Biochemist: The target is a bacterial GAF domain-containing protein: MRSKKDTNADSTSKADLLDALKGAHEQIQQLKNSLDEYKWLEGALRRRTFELSERLKELDCLYAISSKLVAPTSSLQKILADIINLIPCGWQYPKSTCARLAFNGYEYCTSNFSETKLKQSAFIRQGKKRIGVLEVFLLPSPILDKHQPFLPQEKQLLNLIAIWIGIIIDYRK

The starting minibinder is: ARELLRFILNNPHFREALREYFPEKGGEDSEERAERFIERLERKIEEGDEEELADLLFFAMLFMYDYLQ

Here is the predicted structure of the unmutated complex.
Amino acid sequence: MRSKKDTNADSTSKADLLDALKGAHEQIQQLKNSLDEYKWLEGALRRRTFELSERLKELDCLYAISSKLVAPTSSLQKILADIINLIPCGWQYPKSTCARLAFNGYEYCTSNFSETKLKQSAFIRQGKKRIGVLEVFLLPSPILDKHQPFLPQEKQLLNLIAIWIGIIIDYRK
Amino acid sequence: ARELLRFILNNPHFREALREYFPEKGGEDSEERAERFIERLERKIEEGDEEELADLLFFAMLFMYDYLQ
């Protein structure tokens, strides 16, 4: 049995090799097509993960701020300083974000504070009266997305924090 | 925390947000629905422990965040 197979092997082996090469070539093309699809799917998943990560940062920021508001022994100055230092963690680029609160002649800044042209602001209000201003600045960084340095919801987050600063100022006066 | 939550519940902006959250339904206007909800919150504030009050404060902050969106 084995010797009969070996006698015919050369001509059958050439035809089998050509069929195997054609099959392998088709399989390589199918893998290339699948790789293109996986790259497209991976990009979509990465964008979704980024969006969810930014939502978690916002919630973590608000939770940390609420925890400072319930601290019974902290002075107003301590509470405001703590809130200002918590702000950067809610933004896209925490290490490249800095903040300033100006209220009633007082100024509270993050340790990395520097004024830049990339800023957002919100007024601190008592009723219709503007009593201060809350500002967020982006420091120069190679990782900044120049097209969208701030996300739209970050302005709403800043507005909310400004409202709560106004509330705590009213409460503590 | 209990006194801060009482202060927040009496804040006109917070009450306005609640009225807009509870639209008119079944002959009861939004103000009546919001006041009934506030009465329930007042009971939770007076009866809650410190952990429950911290949770209520965080939920009030989240509510205002959703209202501003």

How does it sit?

Structural biologist: Its first and fourth helices lie against a helical, largely hydrophobic surface. Binder L4 and F7 meet the target around Y171, while I8, L57, A60 and M61 surround target W164. Binder Y65 hydrogen-bonds to target E58. All structures and binding effects here come from prediction, not from bench measurements.

Biochemist: Can I order L to Q at position 68 without worrying about losing binding?

Structural biologist: No, predicted binding drops. Leucine touches target L160, whereas the glutamine variant cannot be placed reliably. A polar amide probably suits that greasy neighbor poorly.

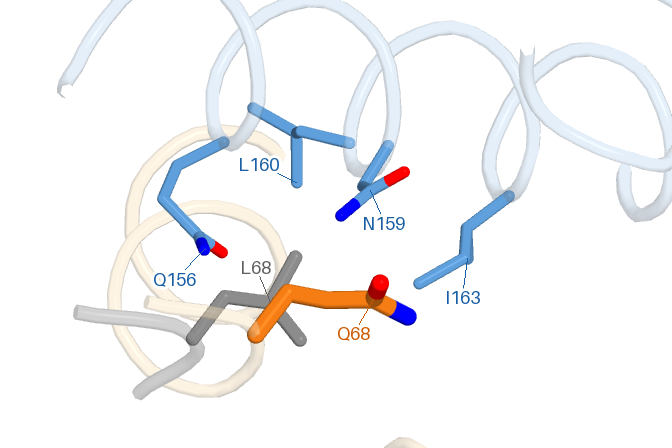
L to Q at position 68, overlaid on the baseline pose near target Q156, N159, L160 and I163, with the old side chain gray, the new orange and target residues blue. Here and below, any dashes link polar atoms that lie close in one sampled model; the text counts only contacts that most of the models share.

Biochemist: If we make E to M at position 42, do we lose affinity?

Structural biologist: Yes, computed affinity falls, and the binding mode becomes uncertain. This third-helix glutamate has no consistent target partner, so contacts don't explain it.

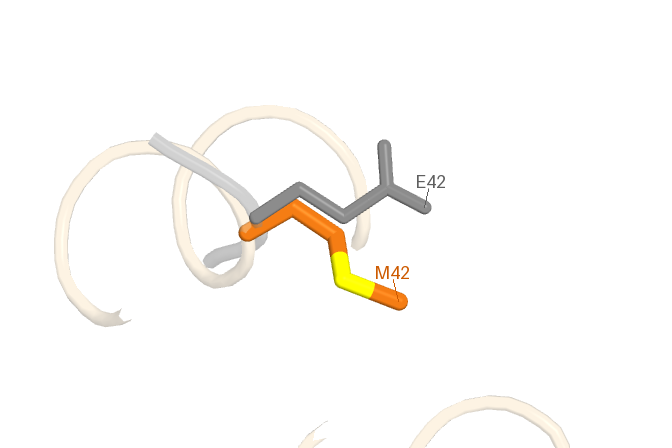
E to M at position 42, with no target residue close enough to draw.

Biochemist: What would you anticipate from A to L at position 54?

Structural biologist: A predicted improvement. Alanine, on the fourth helix, has no lasting contact, but leucine reaches target V70, which binder L57 lets go. The longer side chain plausibly extends the hydrophobic interface. This becomes the baseline.

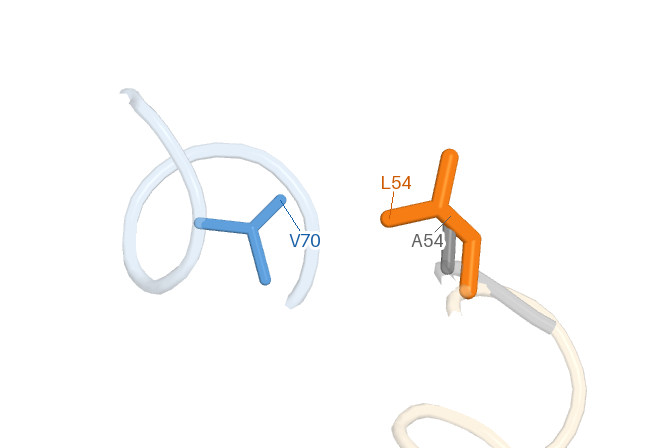
A to L at position 54, beside target V70.

Biochemist: Do H to E at position 13, F to K at 58 and Y to L at 65 together leave binding intact?

Structural biologist: No, modelled binding is severely impaired, with no dependable arrangement. In the baseline, H13 touches target I163, F58 meets L62 and Y63, and Y65 bonds to E58. Charges beside nonpolar residues and a missing hydroxyl could each hurt, but their effects are inseparable here.

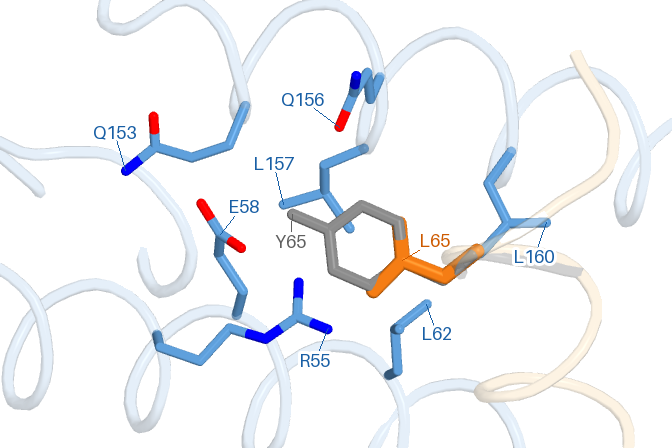
Y to L at position 65, with target neighbors including E58, L62, Q156 and L160.

Biochemist: Is L to F at position 4 worth pursuing?

Structural biologist: Not for binding, which is predicted to stay about level. The ring keeps leucine's partners, target L69 and Y171, and adds W164, I167 and I168. Binder M61 gains target L69, while E3 loses Y171. More contact isn't automatically better, and the baseline keeps leucine.

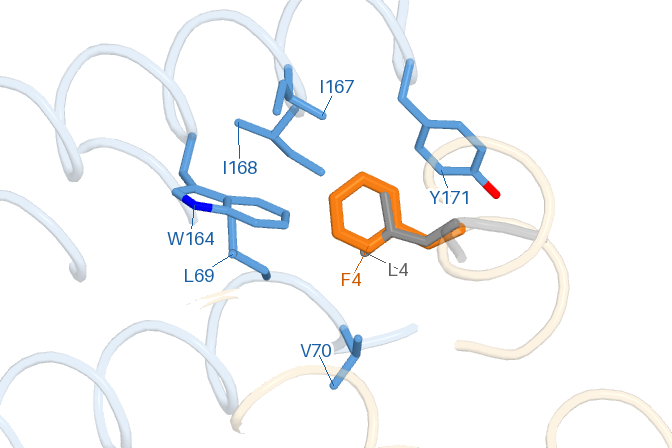
L to F at position 4, among target L69, W164, I167, I168 and Y171.

Biochemist: Could I safely order F to D at position 58?

Structural biologist: No, binding is expected to drop. Phenylalanine rests against target L62 and Y63; with aspartate, the complex is poorly defined. A short, charged group is probably a bad replacement on that nonpolar patch.

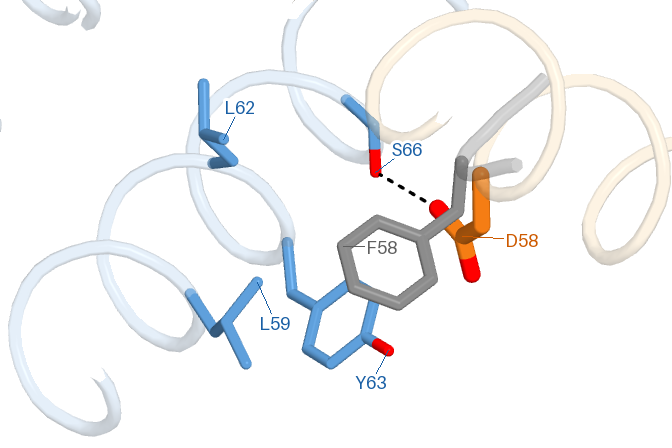
F to D at position 58, near target L59, L62, Y63 and S66.

Biochemist: Do we lose affinity with L to V at position 4, I to A at 8 and L to F at 57?

Structural biologist: Yes, predicted affinity falls. V4 keeps target Y171 but loses L69, and A8 still touches W164. F57 adds L69 and V70 to S66 and W164. Binder L54 gains target Y63 and S66, while M61 loses I65. Smaller first-helix residues or crowding at 57 might be responsible; none is isolated.

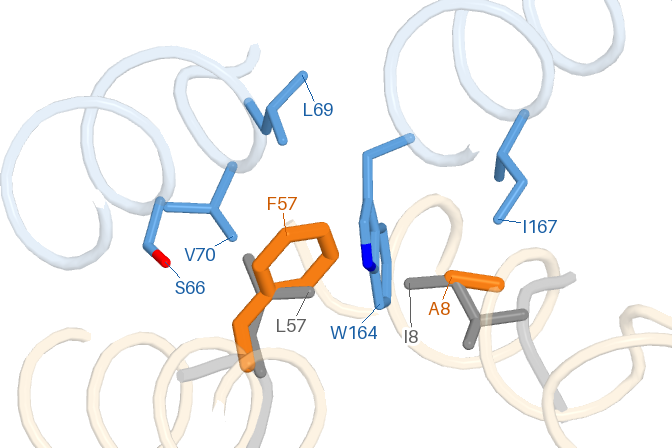
L to F at position 57 and I to A at 8, with target S66, L69, V70, W164 and I167.

Biochemist: What would you expect from Y to F at position 65?

Structural biologist: A steep computed decline, and no trustworthy placement. Tyrosine lies against target L62, Q156, L157 and L160 and hydrogen-bonds to E58. Phenylalanine lacks only the hydroxyl, suggesting that this bond helps anchor the binder.

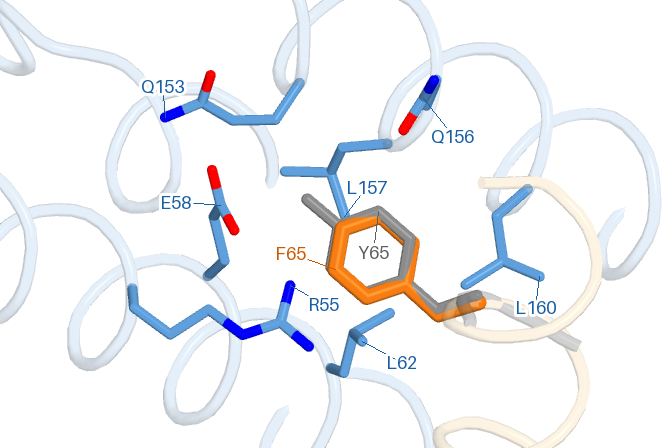
Y to F at position 65, with target neighbors including E58, L62, L157 and L160.

Biochemist: Does L to Y at position 57 leave binding intact?

Structural biologist: No, predicted binding suffers badly, and the orientation is unresolved. Leucine sits against target S66 and W164. A bulky ring may fit poorly there, consistent with the earlier variant containing F57.

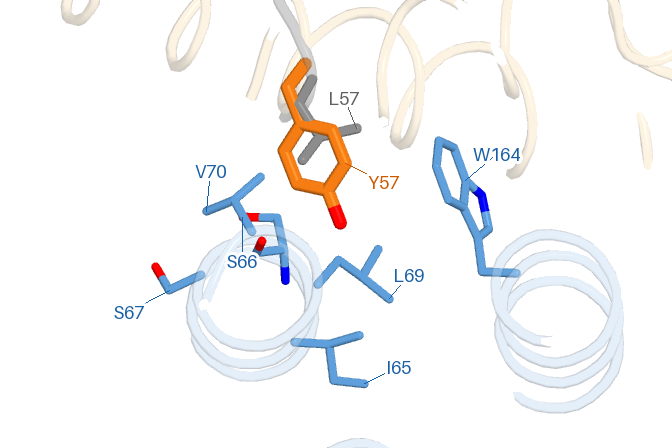
L to Y at position 57, overlaid on the baseline pose near target S66, L69, V70 and W164.

Biochemist: Is M to L at position 61 worth pursuing?

Structural biologist: No, it is modelled to bind much worse, without a reliable fit. Methionine nestles among target L62, I65, S66 and W164. Leucine is also hydrophobic, so its branched, less flexible shape is the likely problem.

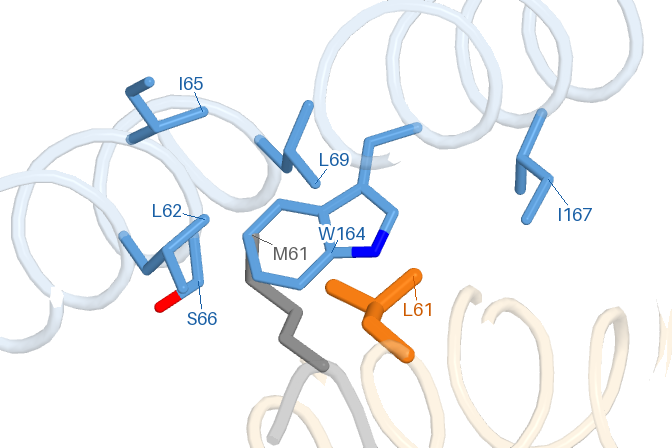
M to L at position 61, among target L62, I65, S66 and W164.

Biochemist: Can I order L to W at position 68 without risking binding?

Structural biologist: No, expect a sharp drop, with the placement again in doubt. Baseline leucine touches target N159, L160 and I163. Taken with the glutamine result, this suggests the site prefers a nonpolar residue of moderate size.

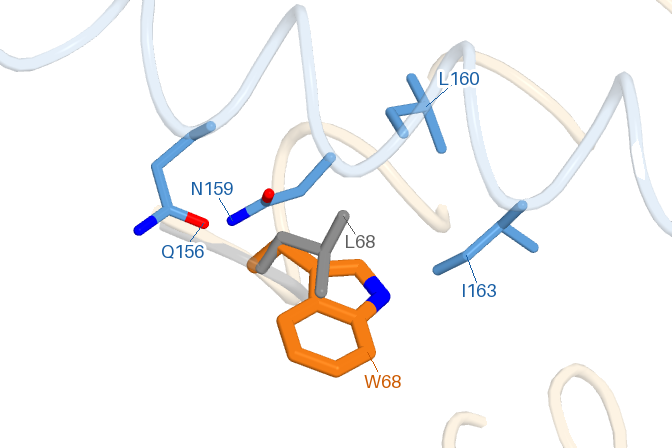
L to W at position 68, near target Q156, N159, L160 and I163.

Biochemist: If we make A to I at position 60, do we lose affinity?

Structural biologist: No, we get a large predicted gain. Both residues touch target W164, but isoleucine presumably covers its ring more fully. Binder M64 now meets W164 too, although F7 loses target I167. This is the new baseline.

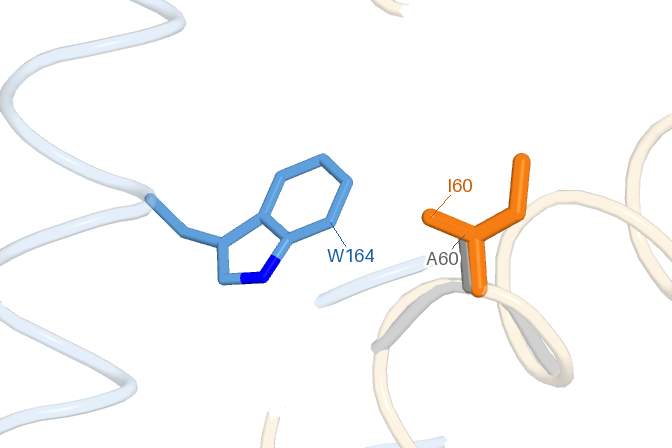
A to I at position 60, beside target W164.

Biochemist: What do you anticipate from E to R at position 16?

Structural biologist: A computed improvement, so it carries forward. Neither residue at this second-helix position contacts the target consistently, and binder M64 loses target L160. The charge reversal may act indirectly, but contacts offer no explanation.

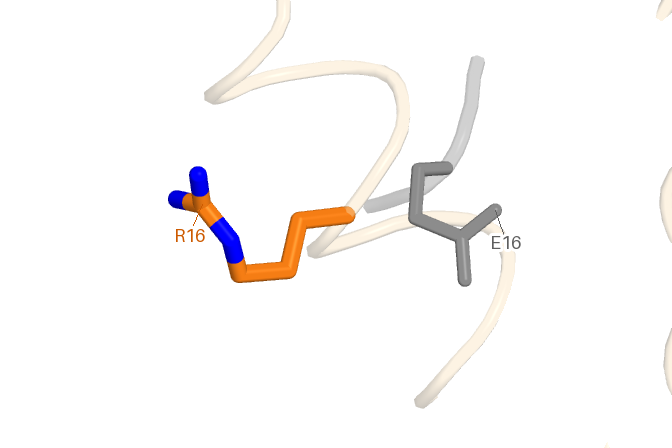
E to R at position 16, with no target residue near enough to show.

Biochemist: Does Y to L at position 65, on its own, leave binding intact?

Structural biologist: No, it impairs predicted binding. Leucine still touches target E58, Q156 and L160, but loses L62, L157 and tyrosine's hydrogen bonds to E58 and the Q153 backbone. Binder M64 regains target L160. As with phenylalanine, nonpolar contact apparently cannot replace the hydroxyl.

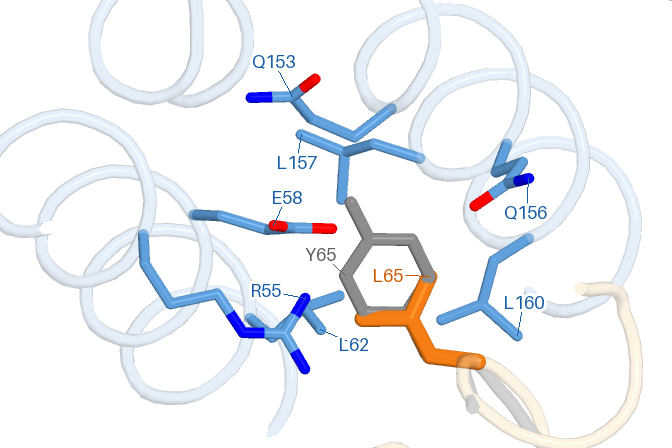
Y to L at position 65, with target neighbors including E58, Q153, Q156 and L160.

Biochemist: Is it worth combining L to F at position 4, N to Q at 11 and D to E at 66?

Structural biologist: Yes, that is predicted to bind better, and all three carry forward. F4 adds target V70, W164 and I167, while loop residue 11 gives up I167. Unlike the shorter aspartate, E66 forms a salt bridge with target R55. Binder L57 gains target V70 and M61 gains L69; Y65 loses its packing against E58, and L68 loses L160. The salt bridge is a plausible contributor, and F4 alone was neutral on an earlier baseline, but no single substitution can be credited.

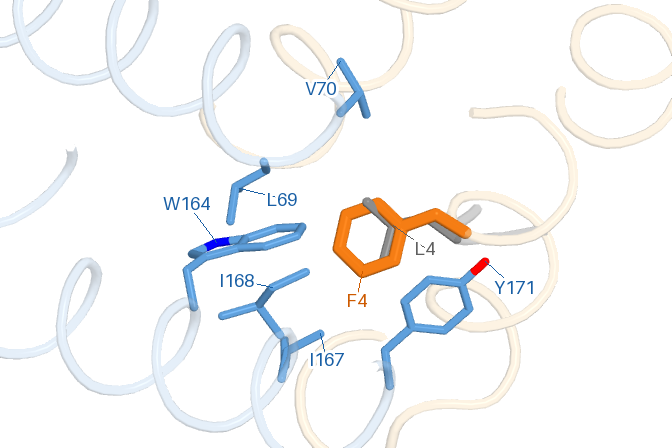
L to F at position 4, with target L69, V70, W164, I167, I168 and Y171.

Biochemist: Which design is best overall?

Structural biologist: That one, with a confidently modelled interface and much better predicted binding than the start: AREFLRFILNQPHFRRALREYFPEKGGEDSEERAERFIERLERKIEEGDEEELLDLLFFIMLFMYEYLQ

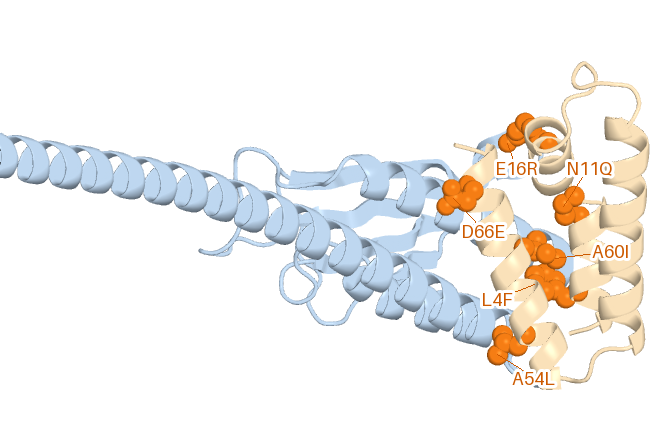
The final complex, with the target pale blue, the binder pale orange and side chains differing from the start as orange spheres.

Biochemist: So what does this target want?

Structural biologist: The predictions favor close hydrophobic cover around target W164, from binder L57, flexible M61 and especially isoleucine at 60. They favor leucine at 54, phenylalanine at 58 against target L62 and Y63, and tyrosine at 65 bonding to target E58. Binder F4 and F7 cover the patch around target Y171, though leucine also serves at 4. Glutamate at 66 may help through target R55, and arginine at 16 is favored for unclear reasons.

They argue against removing the hydroxyl at 65, or placing charge at 58, tyrosine at 57, leucine at 61, or glutamine or tryptophan at 68. Even positions off the interface, such as 42, need care.